# Designing a nanobody against a DUF433 protein

The target was a bacterial DUF433 domain-containing protein.

Target sequence: MDYRGIITLEPGKRGGRPCIRHMRIAVADVLGWLAAGQTPQQILADFPELTEDDIRASLAYAADRERRLNH

Starting nanobody, numbered sequentially along the chain: EVQLVESGGGLVQPGGSLRLSCAASGFTFSSYAFGWFRQAPGQEREFVAAISAKVPYIDYSDSAEGRFTISRDNAKNTVYLQMNSLKPEDTGVYFCARGLSVEYLGGAAVWGQGTQVTVSS

This is the structural model for those sequences.
């Protein structure tokens, strides 16, 4: 998935962490929710401004970053 | 009727602490996100902290990060703001806000009347 149209880096926002579009919801927030066992449906119910593509983009960003950091 | 009532403000010396409370009534507390905003004289209302409804999420402004803690107690229908290491620039009226999501706390949110916090030596 091409996350570049979804995941943004804005200096000063959430300590510079990558966020979804112009929101203050970070990739790390989405990953933490999934890791804690939250379903996409639970996440989207609490954050109706998010889409399934936003969740997938967060995972894609993290996978790409992990690949780059590990060489 | 839907109400948010802030309390816990006061006069405090720099370096001191205050705990603000926001008592909520007239709606299903656990279904909403909450936030704290503040307004100094002659300034626009600014974001301080936000907490989500059910999925865990907390956010702070740069000025609040590391000094303030937002929390909620669903059993007491109350939102808190623990403010430590207070500075004169923290002076202002603190408002509690209710929204459907943390991203919708501004604008059409339901607001309380505010509680005055004054930090002065």

Every structure and binding effect described here was predicted by computation, not measured.

## The CDR loops around target Phe47

The first variant made two substitutions, P56S in CDR2 and E103L in CDR3, and brought a large predicted loss against the starting design, our initial reference. In that design, the backbone of binder Pro56 hydrogen-bonded to target Trp33, while Glu103 lay against target Met23 and Glu49 and bonded to the backbone of target Arg24. The variant could not be placed reliably, so we could not see which change mattered.

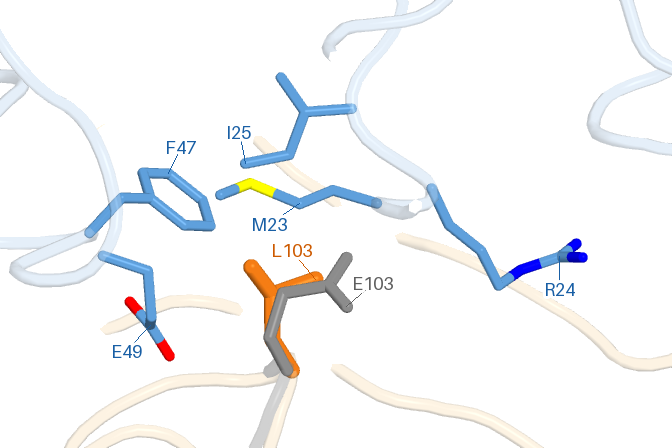
E103L, with the old side chain gray, the new one orange, and target Met23, Arg24, Ile25, Phe47 and Glu49 blue. Dashes in these pictures mark polar contacts in a single prediction; some don't hold up in repeat predictions, and the text doesn't count them.

S52Q, K54H, P56Y and D59Q, all in CDR2, were together predicted to weaken binding greatly. Binder Ser52 had rested against target Phe47, and Asp59 had formed salt bridges with target Arg14 and Arg24. Glutamine cannot supply that negative charge, and the larger residues may have crowded the loop, although no dependable structure emerged to check either idea.

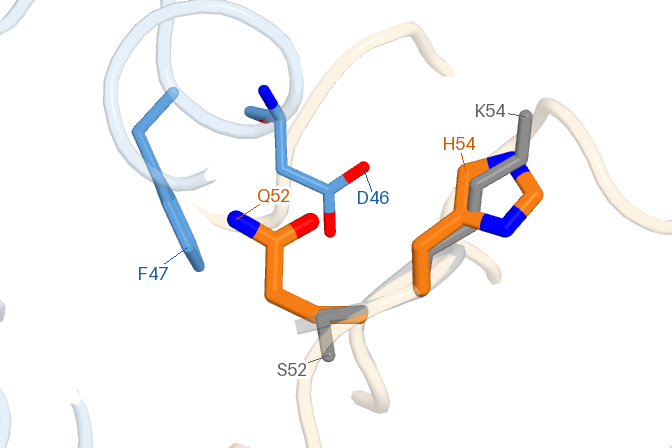
K54H and S52Q, overlaid on the reference pose, beside target Asp46 and Phe47.

Pairing S52K with Y57F was predicted to impair binding. Binder Lys52 gained a salt bridge to target Asp46, and Phe57 kept the ring's contacts with target Ile25, Asp29, Trp33 and Phe47. Without the tyrosine hydroxyl, however, the hydrogen bonds to target Arg14 and the Arg24 backbone disappeared. Either that or the bulk of the lysine may have outweighed the new charge pair.

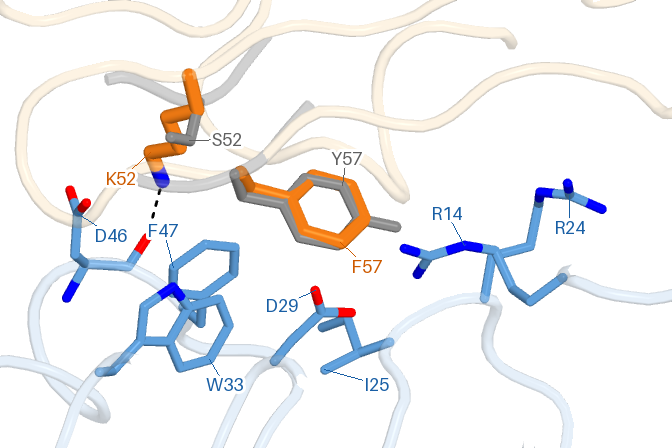
Y57F and S52K among target residues including Arg14, Arg24, Trp33, Asp46 and Phe47.

Next came S52A, V55L, P56A and Y57P, with a large predicted loss. Binder Val55 and Tyr57 had both leaned on the aromatic rings of target Trp33 and Phe47. Proline at 57 removed a broad contact surface and restricted the backbone, making it a plausible culprit, but the variant's position on the target was uncertain.

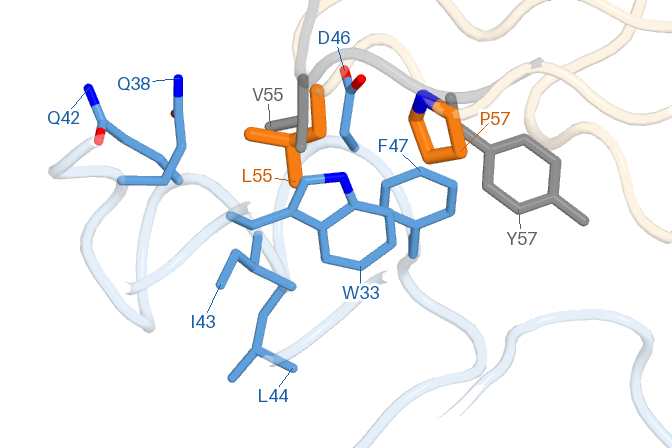
Y57P and V55L, overlaid on the reference pose, near target Trp33, Gln38, Ile43, Asp46 and Phe47.

## CDR3 and the acidic side of the target

E103L with Y104S was predicted to strengthen binding. Binder Glu103 had held a negative charge close to target Glu49. Leucine gave up the bond to the target's Arg24 backbone, but removed that repulsion and added nonpolar contacts with target Ile25 and Phe47. Binder Ser104 only grazed the glutamate that Tyr104 had rested against.

Leucine looked like the better chemical match, although it had also been in the first variant, and neither substitution was tested alone. Both were carried forward in the new reference.

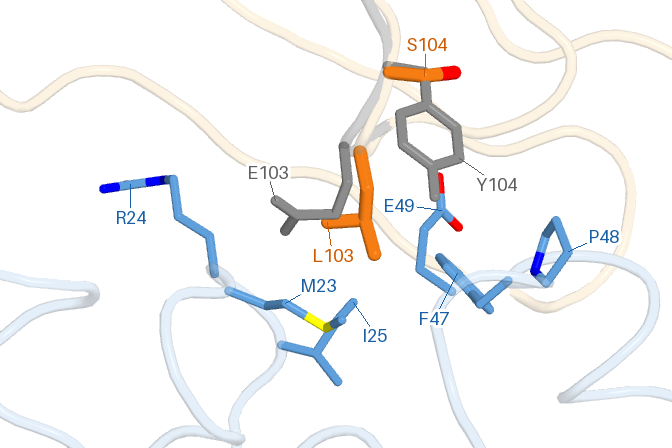
E103L and Y104S facing target Met23, Arg24, Ile25, Phe47, Pro48 and Glu49.

Adding K54R, P56R, L100K and V102A left predicted binding about the same. Binder Arg54 formed a salt bridge with target Asp46, Lys100 reached target Pro48, and Arg56 preserved the backbone bond to target Trp33. The shorter Ala102 almost lost touch with target Phe47, so gains and losses may have cancelled.

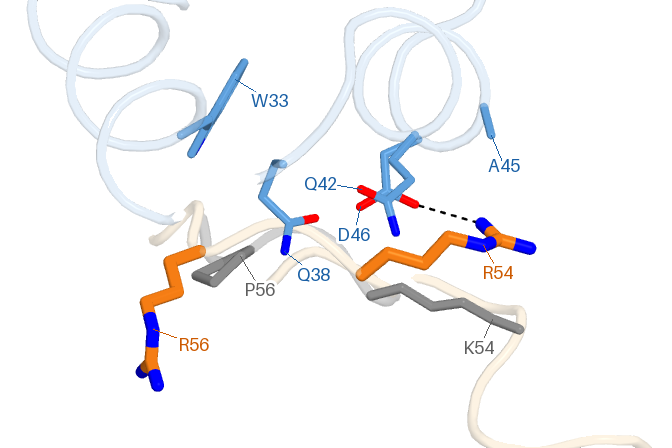
K54R and P56R near target Trp33, Gln38, Gln42, Ala45 and Asp46.

The combination of S52A, K54R, V102A and L103E was predicted to destabilize the complex severely. The nanobody shifted: its Glu103 traded the leucine's contacts for a backbone bond to target His22, Ala102 left the target, and Ser101 lost its hydrogen bond to target Glu49. Returning an acid to this partly nonpolar, partly acidic patch was a likely contributor.

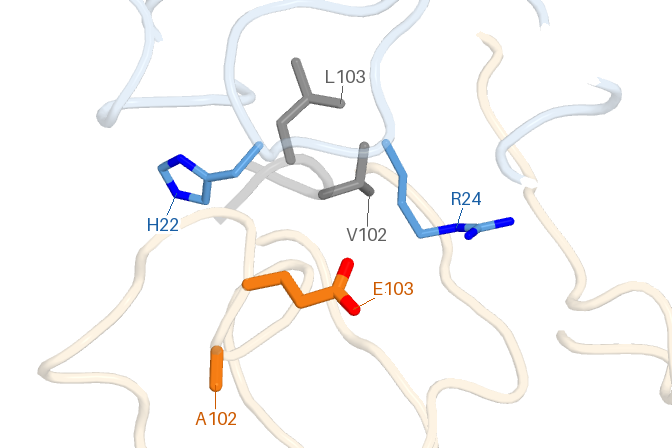
L103E and V102A, with the reference binder overlaid on the new pose, beside target His22 and Arg24.

## The CDR2 tip between target Trp33 and Asp46

P56S with A109E produced a predicted loss. Binder Ser56 retained the backbone bond to target Trp33, and position 109 in CDR3 made no lasting target contact before or after. The contacts did not explain this result.

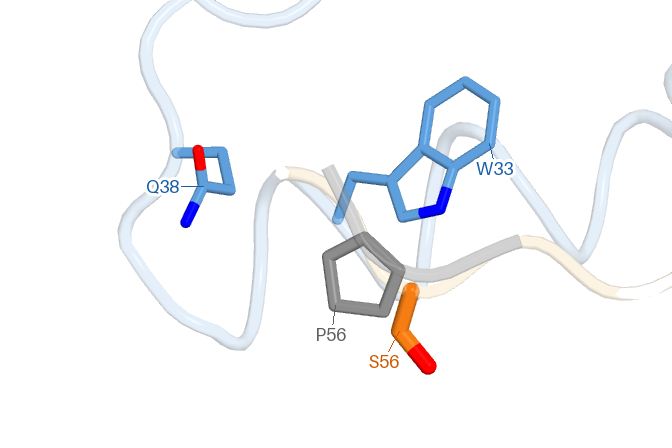
P56S beside target Trp33 and Gln38.

S52A with P56S was predicted to weaken binding. Binder Ala52 settled against target Phe47, which the serine only brushed in this reference, but framework Tyr60 lost its backbone bond to target Arg24. Serine at 56 had now accompanied three losses, which cast suspicion on it without isolating it.

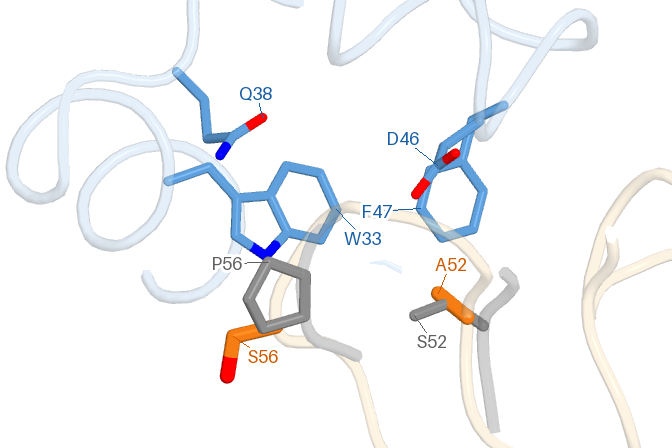
P56S and S52A with target Trp33, Gln38, Asp46 and Phe47.

With K54R and G99A, predicted binding was essentially unchanged. Binder Arg54 again paired with target Asp46, while Ala99 in CDR3 had no stable target contact. Elsewhere, binder Ser104 gained a hydrogen bond to target Glu49 and Tyr60 lost its bond to target Arg24. An extra salt bridge thus did not guarantee a predicted gain.

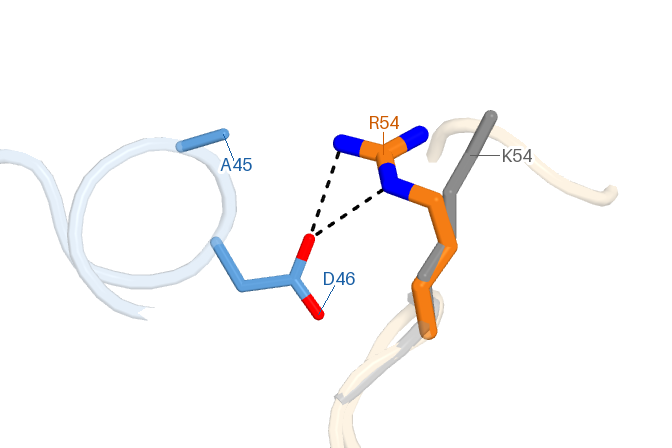
K54R next to target Ala45 and Asp46.

Combining K54R with P56D was predicted to impair binding. The arginine's salt bridge formed, and binder Asp56 kept the backbone bond to target Trp33. Since K54R had been tolerated before, aspartate was the likelier cause, perhaps through altered loop shape or added negative charge near an acidic target surface.

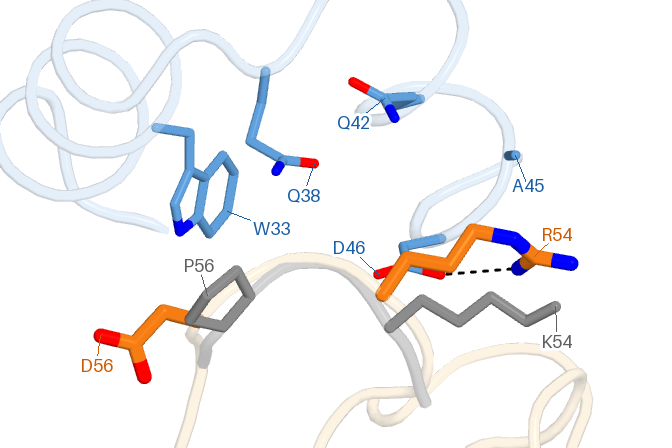
K54R and P56D alongside target Trp33, Gln38, Gln42, Ala45 and Asp46.

A53W and V55K together gave a large predicted loss. Binder Val55 had nestled against target Trp33, Asp46 and Phe47, while Ala53 had only skimmed that aspartate. A charge among the aromatic rings, or a bulky tryptophan nearby, could have disrupted the fit, but no reliable complex was obtained.

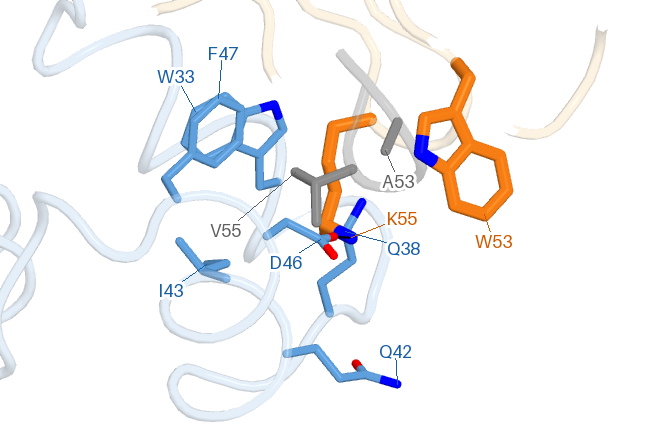
V55K and A53W near target residues including Trp33, Ile43, Asp46 and Phe47.

## The span from target Asp46 to Arg14

S52A, K54R, I58T and G99A were jointly predicted to stabilize the complex. Binder Ala52 pressed against target Phe47, Arg54 bridged to target Asp46, and Thr58 made a backbone hydrogen bond to target Arg14, which isoleucine had scarcely reached. Binder Pro56 also gained contact with target Trp33 beyond its backbone bond. In exchange, Tyr57 lost its hydrogen bond to target Arg14 and its contact with target Ile25, and Tyr60 lost its bond to target Arg24.

Because K54R and G99A had made little difference as a pair, the comparison pointed to S52A, I58T or both, at least in this combination. All four were carried into the new reference.

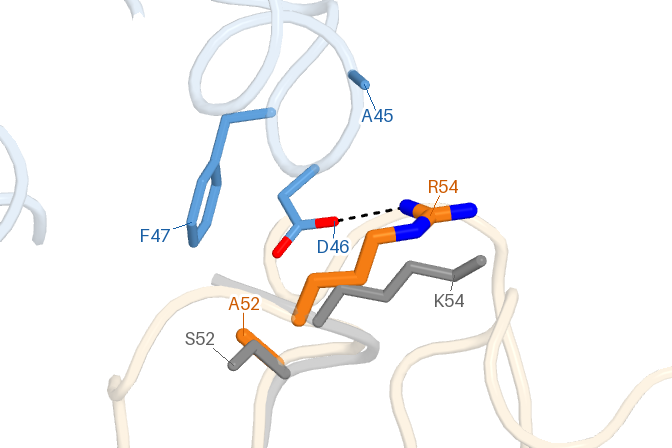
K54R and S52A beside target Ala45, Asp46 and Phe47.

S31D, P56G, V102A and A109K brought no appreciable predicted change. Binder Gly56 kept only the backbone bond to target Trp33, and Ala102 drew back from target Phe47. Position 31 in CDR1 and position 109 made no persistent target contact. Neither the proline ring nor the valine appeared indispensable here.

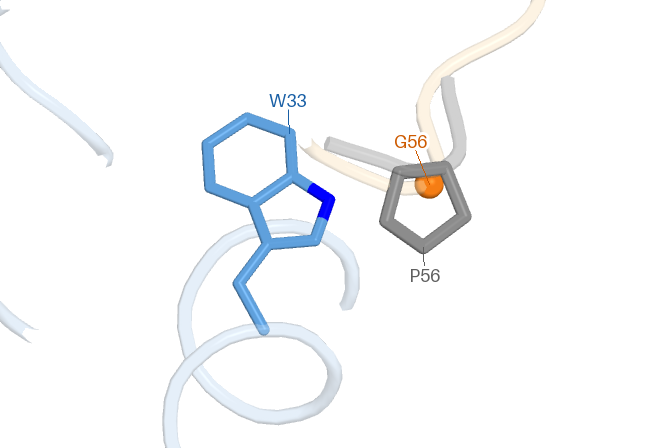
P56G next to target Trp33.

The variant carrying A52L, A53R, V55L and P56Y was predicted to weaken binding sharply. Compact binder residues had fitted against target Trp33, Asp46 and Phe47, with Val55 also reaching target Gln38 and Ile43. Every replacement was larger, suggesting crowding, though the modelled placement was too uncertain to show it.

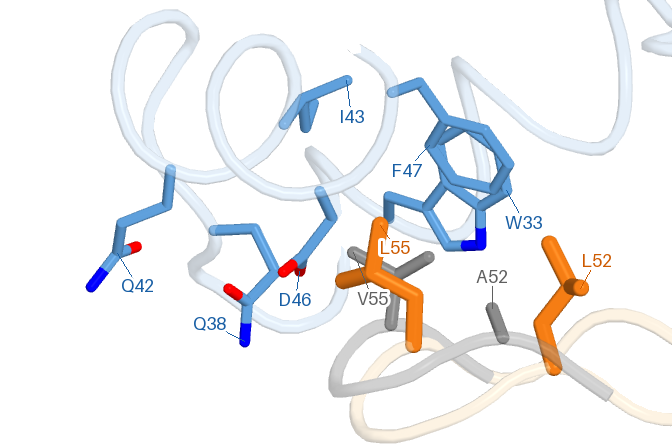
V55L and A52L among target residues including Trp33, Gln38, Ile43 and Phe47.

For A53E, Y57Q, D59Y and L100N, the predicted loss was large. These substitutions removed the binder's Tyr57 ring and the Asp59 charge that had paired with target Arg14 and Arg24, and put an acid near target Asp46. Any of these could have hurt, and no trustworthy arrangement emerged to separate them.

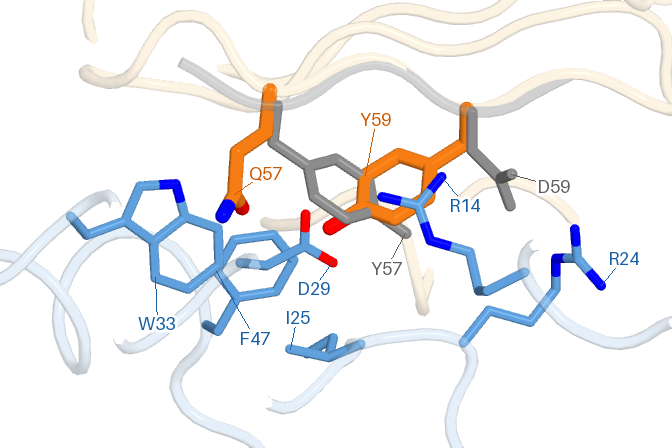
Y57Q and D59Y, overlaid on the reference pose, with target Arg14, Arg24, Ile25, Asp29, Trp33 and Phe47.

A53V, R54S, Y57Q and S101R were predicted to impair binding severely. The binder gave up its Tyr57 ring, the arginine that paired with target Asp46, and the serine that bonded to target Glu49. Its placement was again unresolved, but the outcome matched the other variants lacking an aromatic residue at 57.

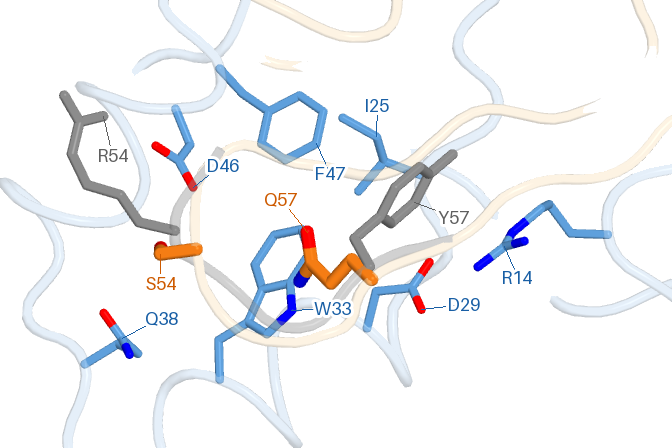
Y57Q and R54S, overlaid on the reference pose, near target residues including Arg14, Trp33, Asp46 and Phe47.

## The interface as a whole

The best design carried S52A, K54R, I58T, G99A, E103L and Y104S. It showed a large predicted gain over the start, with a confidently modelled interface.

Final sequence: EVQLVESGGGLVQPGGSLRLSCAASGFTFSSYAFGWFRQAPGQEREFVAAIAARVPYTDYSDSAEGRFTISRDNAKNTVYLQMNSLKPEDTGVYFCARALSVLSLGGAAVWGQGTQVTVSS

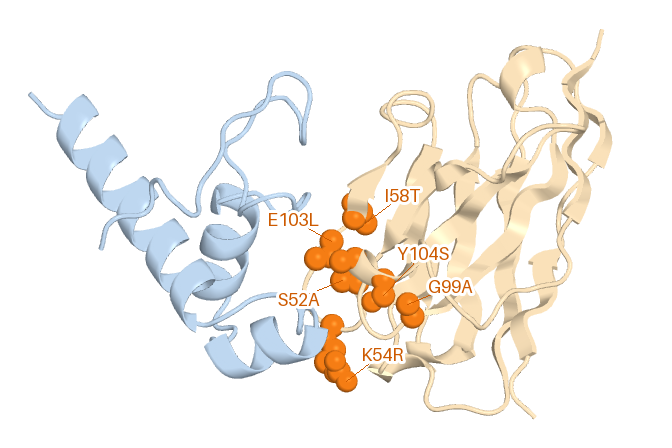
The final complex, with the target pale blue, the binder pale orange, and side chains that differ from the start as orange spheres.

So what did this target want? In CDR2, the predictions favored compact Ala52 and Val55 against target Phe47, tyrosine at 57 spanning target Arg14, Asp29, Trp33 and Phe47, and an acid at 59 facing target Arg14 and Arg24. Binder Arg54 suited target Asp46 without a clear benefit of its own, and Thr58 bonded through its backbone. In CDR3, they favored nonpolar leucine at 103 against target Met23, Ile25 and Phe47, with serines at 101 and 104 hydrogen-bonding to target Glu49.

The predictions argued against an acid at binder position 103, serine or aspartate at 56, added bulk at 52, 53 and 55, and replacing Tyr57 or Asp59. Because every variant combined substitutions, each of these preferences remained an inference.